A nanobody against a Roadblock/LAMTOR2 domain

Our target is a Roadblock/LAMTOR2 domain-containing protein. The site spans helices, strands and loops, with hydrophobic patches lying beside acidic side chains.

Here is the target sequence: MSRIDQIEQLLKRLVALTPDLEGAILVTLDGLPIASALAGGTDEDRVAAMGAAALATGSRTVSELSRGELEQVLVKGSEGYIVHIAAGREAVLMGISNGLAKLGMILFEMKSTAKELARELA

And here is the starting nanobody: EVQLVESGGGLVQPGGSLTLSCAASGFTFGDSIYAWYRQAPGKKRELVAGIFVSDFAYYADSVKGRFTISRDNAKNSVYLQMNSLRAEDTAVYYCAARDVTGSLFSPPEYWGQGTLVTVSS

Computed backbone of the complex, before any changes:
Amino acid sequence: MSRIDQIEQLLKRLVALTPDLEGAILVTLDGLPIASALAGGTDEDRVAAMGAAALATGSRTVSELSRGELEQVLVKGSEGYIVHIAAGREAVLMGISNGLAKLGMILFEMKSTAKELARELA
Amino acid sequence: EVQLVESGGGLVQPGGSLTLSCAASGFTFGDSIYAWYRQAPGKKRELVAGIFVSDFAYYADSVKGRFTISRDNAKNSVYLQMNSLRAEDTAVYYCAARDVTGSLFSPPEYWGQGTLVTVSS
Repeated sequence: MSRIDQIEQLLKRLVALTPDLEGAILVTLDGLPIASALAGGTDEDRVAAMGAAALATGSRTVSELSRGELEQVLVKGSEGYIVHIAAGREAVLMGISNGLAKLGMILFEMKSTAKELARELA
Repeated sequence: EVQLVESGGGLVQPGGSLTLSCAASGFTFGDSIYAWYRQAPGKKRELVAGIFVSDFAYYADSVKGRFTISRDNAKNSVYLQMNSLRAEDTAVYYCAARDVTGSLFSPPEYWGQGTLVTVSS
């Protein structure tokens, strides 16, 4: 099984097994998609670019306010969460949930999957 | 002092090929993530290709299948092989580097001065 196939399988498993998580995408720090488990018709390139912009802004904010290094970004909308966490030091796992999601569960499952993804990218 | 120096740009006909090189110096403690960006006149700078420390390569959709990024850690050099060039590939190409031991999620810290690629009949 190829590295990309393994990554896609991990993303699909994350979405399938995590209540109210509707999509996941693994992106580079430059904002390009590596692999995804997103609904059909979703613009992966735009999602990846928006995620990179959010992380750049977050990183600058924590640096300017002397809060260390950015570890994650959470965007809470009225209809759900967009969660960004590091997958190693070279990639980012993004998750998209509906409004019923329990954030603690989302974060727990995504952090576990991000560790597996980092191993596949090493 | 960290420096990135691009070379290999020039004038080429559509369908032609060029190889860009980026020589990196001053990186004494570890590997970096390297990327090629390009900027056409009047356009925003855009990512072309990048390469992880592990040699995992990634590409913008507009260049997949035509461009290949590679790295030679012994020479601290990064390459961009550009095949099947098109007029829309005309741009100044920049090498950029991000130190994996530095701030995670920051934009690339180091940039070259650029090398011009012109694809024209």

Numbering runs sequentially along each chain, not by an antibody scheme. Every structure and binding effect here is a model's plausible guess, not a measurement. Each candidate changes the parent sequence, our best nanobody so far.

We begin with S54I and R98K. In CDR2, S54 hydrogen-bonds to the backbone of target L121; in CDR3, R98 forms a salt bridge with target D30 and touches L29. The candidate is predicted to bind far worse, with no reliable pose. Isoleucine lacks the hydroxyl and lysine has a shorter reach, so either could be responsible.

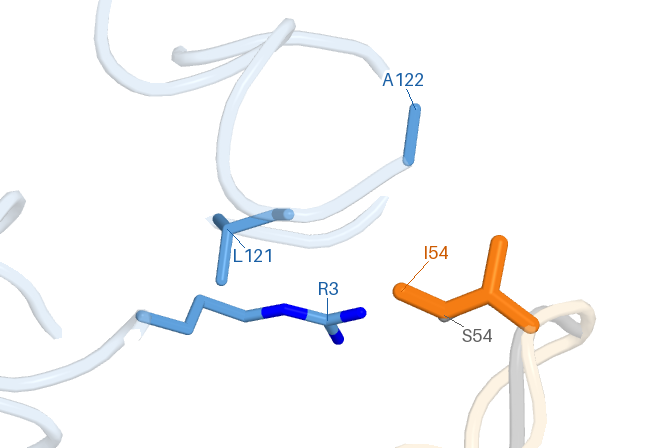
S54I laid onto the parent pose, with the old side chain gray, the new one orange, and target R3, L121 and A122 blue. Only one of the repeated predictions is pictured each time, with dashes for its possible hydrogen bonds; only those that persist from model to model count as bonds in the text.

Next come I33Y and G102S. I33, in CDR1, rests against target E90, while G102, in CDR3, makes a backbone hydrogen bond to target R89. This scores far below the parent sequence. Both changes add bulk, but the placement is too uncertain to show a cause.

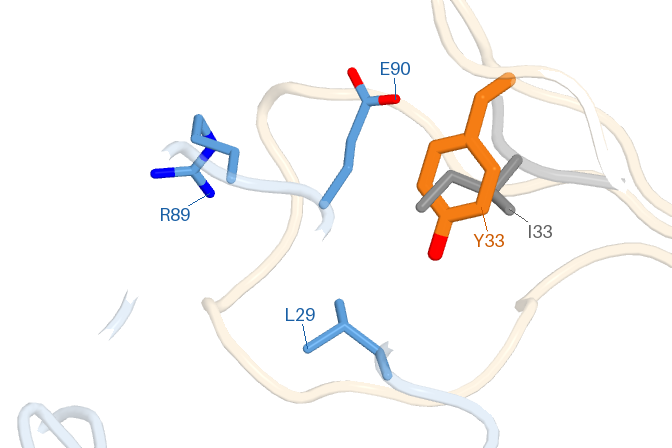
I33Y beside target L29, R89 and E90.

Now take I33Q with R98Y, altering the contact with target E90 and the salt bridge to D30. Predicted affinity is far lower. No dependable pose emerges, though losing the positive charge is a plausible cost.

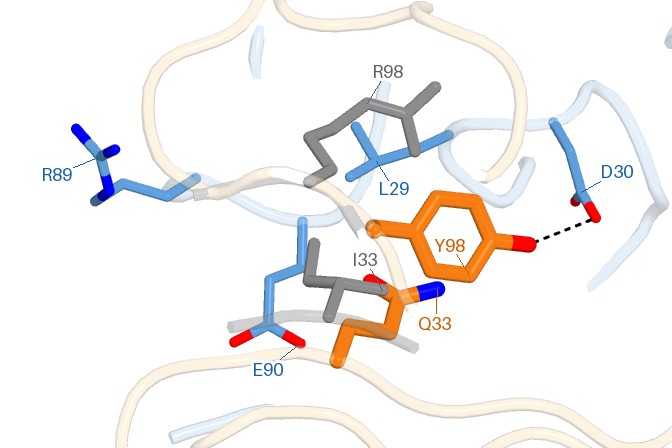
R98Y and I33Q with target L29, D30, R89 and E90.

I33E and R98E put glutamate at those same positions. By the model, this candidate is far less likely to bind. Its pose is unresolved, but the new acids would presumably repel target E90 and D30.

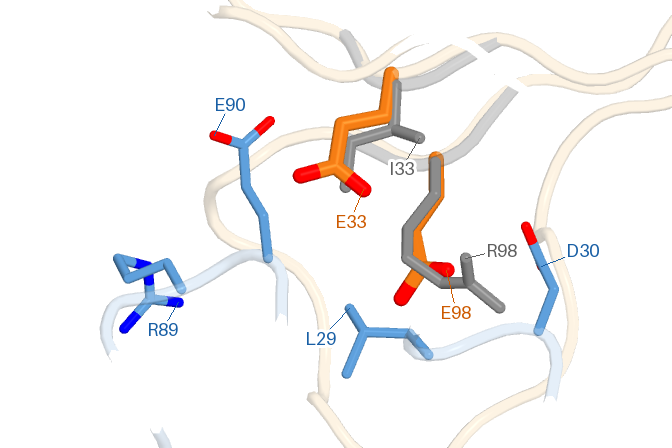
R98E and I33E laid onto the parent pose near target D30 and E90.

R98M and L104Y replace the salt-bridging arginine and a CDR3 leucine that touches target R89 and makes a backbone hydrogen bond to S59. The pair scores below the parent sequence and cannot be placed reliably. Again, the missing charge may contribute.

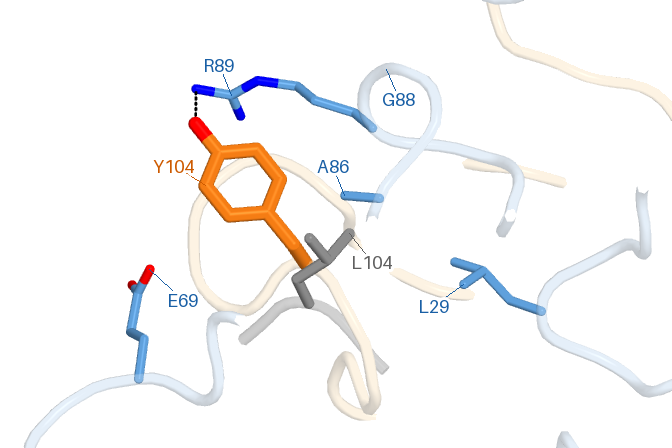
L104Y among target L29, E69, A86 and R89.

Consider Y58L and V100A. Y58, in CDR2, lies against target T28 and L32 and hydrogen-bonds to D30; V100, in CDR3, contacts target R89 and E90. The modelled interface deteriorates sharply. Without a trustworthy pose, the contacts cannot tell us why.

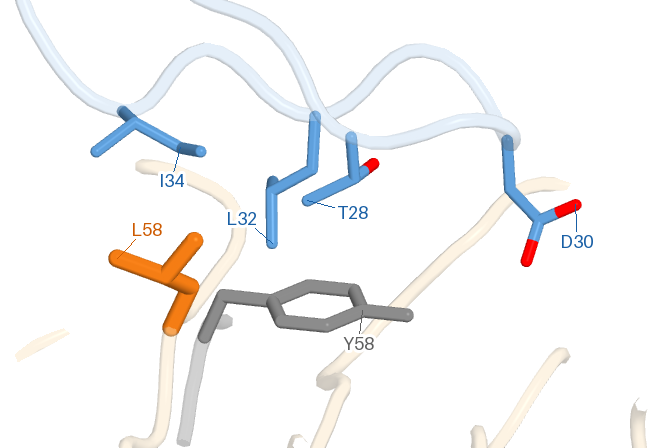
Y58L with target T28, D30, L32 and I34.

What about I33L alone, at the contact with target E90? It scores about the same, and the parent sequence stays. Leucine touches E90 too, as we might expect from a side chain of similar size and chemistry.

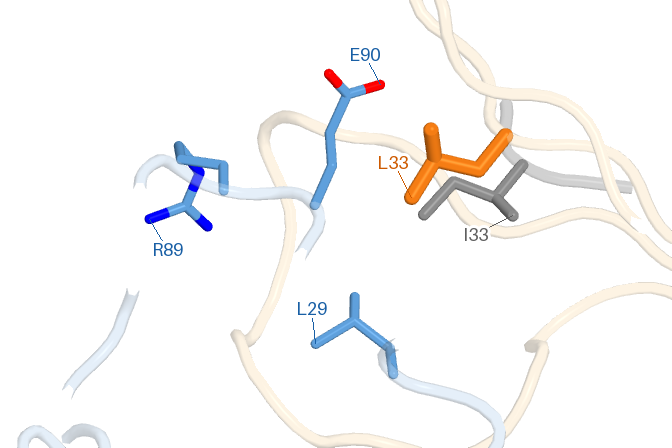
I33L near target L29, R89 and E90.

The next candidate combines I33N, A35Y and F105Y. In CDR1, I33 meets target E90 and A35 grazes D30; in CDR3, F105 sits on a hydrophobic patch of target L29, L55, L70, A86 and V92. Predicted affinity is far lower, and the pose is uncertain. Crowding at 35 or a buried hydroxyl at 105 might contribute, but neither is tested alone.

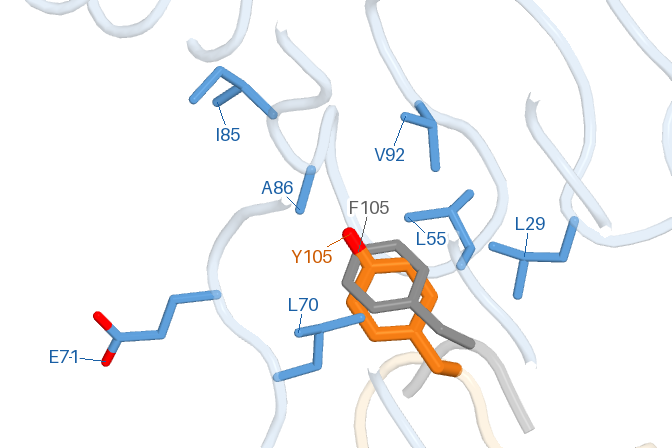
F105Y among target L29, L55, L70, A86 and V92.

V53T changes a CDR2 valine that leans on target E90 and makes a backbone hydrogen bond to it. The candidate is predicted to bind better. Threonine keeps both contacts and adds a hydrogen bond to E90, probably helping because it offers the acid a hydroxyl while retaining valine's branched shape. V53T enters the parent sequence.

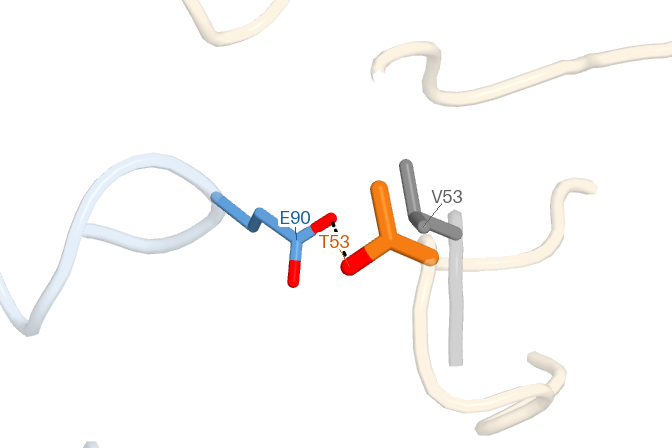
V53T beside target E90.

Then come T53N, R98F and F105S, replacing that threonine, the partner of target D30 and the ring on the hydrophobic patch. This scores far below the parent sequence, with no settled pose. Several contacts are disturbed together, so we cannot apportion the loss.

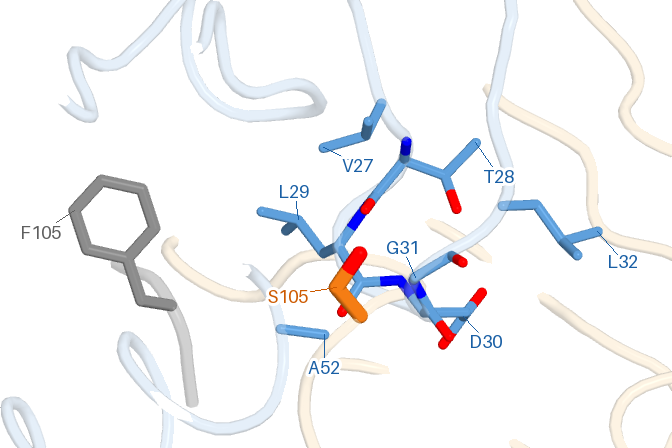
F105S laid onto the parent pose, with target residues including L29, D30 and L32.

Now try F52N and L104W. F52, in CDR2, touches target T28, I34, E90 and L121, while L104 touches target R89. The candidate is far less likely to bind, by the model, and its placement is unclear. A polar group among hydrophobic neighbours, or tryptophan's bulk, may be the problem.

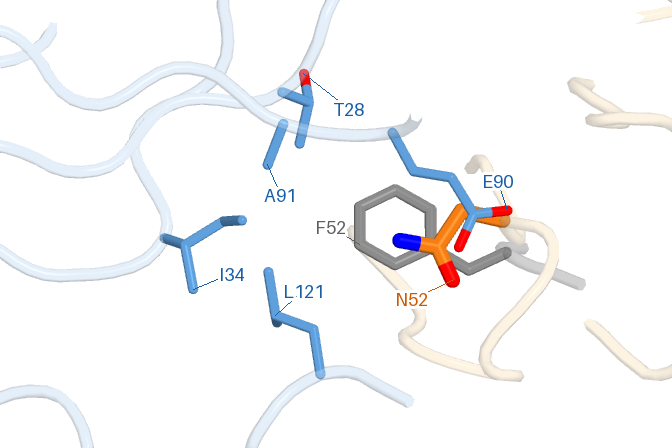
F52N laid onto the parent pose near target T28, I34, E90 and L121.

I33S and Y58A shorten the side chain against target E90 and the one contacting target T28, D30 and L32. The modelled interface improves, and both changes are kept. S33 only brushes E90, and A58 retains just L32. Elsewhere, binder L47 gains target G31, binder F52 gains A91, and binder F56 trades I4 for I7, while binder Y37 loses its hydrogen bond to D30. Perhaps the smaller side chains together let the nanobody settle differently.

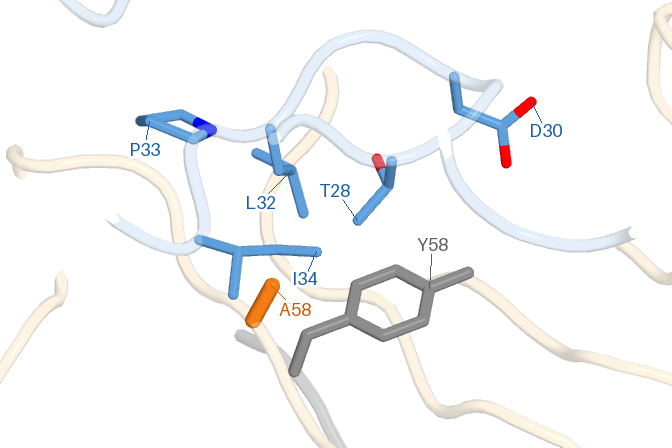
Y58A with target T28, D30, L32 and I34.

A58M then lengthens the alanine resting on target L32. Predicted affinity is far lower, so alanine stays. Methionine reaches target T28, L32 and I34, but binder F52 loses A91. The longer chain may disturb how the nanobody sits, despite touching more of the target.

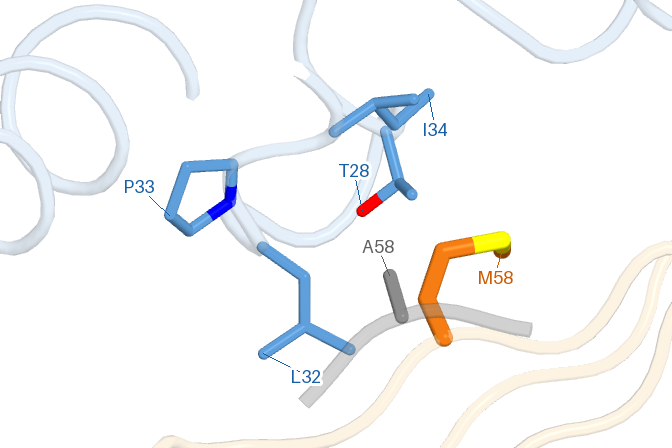
A58M against target T28, L32, P33 and I34.

Next we have S32Y, F52L and S103N. S32, in CDR1, has no steady partner; F52 contacts target T28, I34, E90, A91 and L121; and S103, in CDR3, skims target E69 and R89. This scores above the parent sequence and replaces it. Binder Y32 still has no steady contact, L52 keeps only target E90, and N103 now rests on target E69. That contact may help, but the contacts alone do not explain the gain.

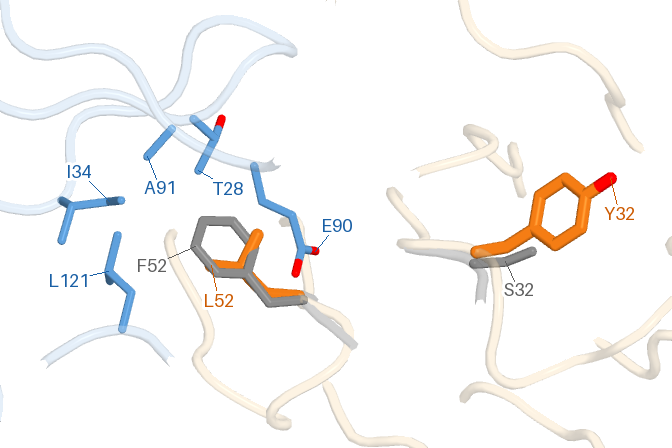
F52L and S32Y, with target T28, I34, E90, A91 and L121.

G50P and Y59H change CDR2 residues that lightly touch target L32, with Y59 also grazing P33 and D45. The candidate is predicted to bind worse and is set aside. Proline meets target T28, D30 and L32, but binder F56 loses I34 and binder D61 approaches target D43. Backbone strain or repulsion between those acids could outweigh the added packing.

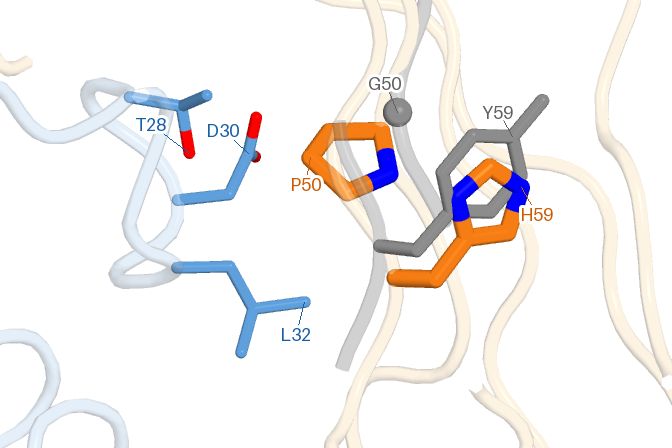
G50P and Y59H near target T28, D30 and L32.

Now consider N103K and F105G. N103 touches target E69, and F105 covers target L29, L55, L70 and V92. Predicted affinity is higher, and both changes are carried forward. K103 stays against E69 and G105 makes only slight contact, while binder L104 moves from target R89 onto L55 and L70. Binder Y37 regains its bond to D30, and binder D61 loses its like-charge approach to D45, although G102 gives up its bond to R89. Glycine may let the loop bring leucine onto the patch, and lysine may suit the nearby acid, but we cannot separate their effects.

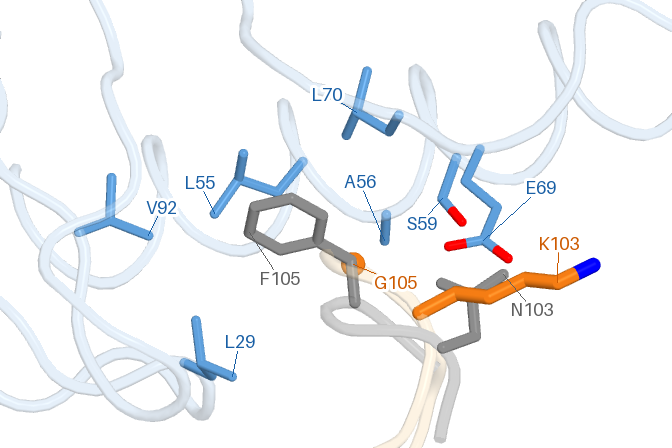
F105G and N103K with target L29, L55, S59, E69 and L70.

That candidate is the best overall. It carries S32Y, I33S, F52L, V53T, Y58A, S103K and F105G, has a confidently modelled interface, and is predicted to bind far better than the start.

Its sequence is: EVQLVESGGGLVQPGGSLTLSCAASGFTFGDYSYAWYRQAPGKKRELVAGILTSDFAAYADSVKGRFTISRDNAKNSVYLQMNSLRAEDTAVYYCAARDVTGKLGSPPEYWGQGTLVTVSS

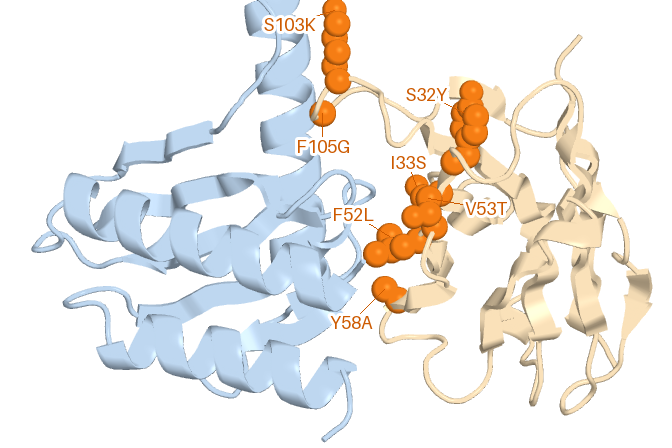
The whole final complex, with the target pale blue, the binder pale orange and side chains that differ from the start as orange spheres.

So what does this target want? The predictions favor polar partners for its acids: binder R98 and Y37 for target D30, and binder T53 for target E90, the only gain traced to a single change. They favor hydrophobic packing alongside, with binder L47 on target L32, binder F56 among target I4, I7, I34 and L121, and binder L104 on target L55 and L70. The hydroxyl of binder S54 holds the backbone of target L121.

In combination, they also favor small residues at binder positions 33 and 58, and lysine at 103 with glycine at 105. They argue against methionine at 58 and against proline at 50 paired with histidine at 59. And they favor keeping R98: every candidate replacing it scores lower, though always with other changes present.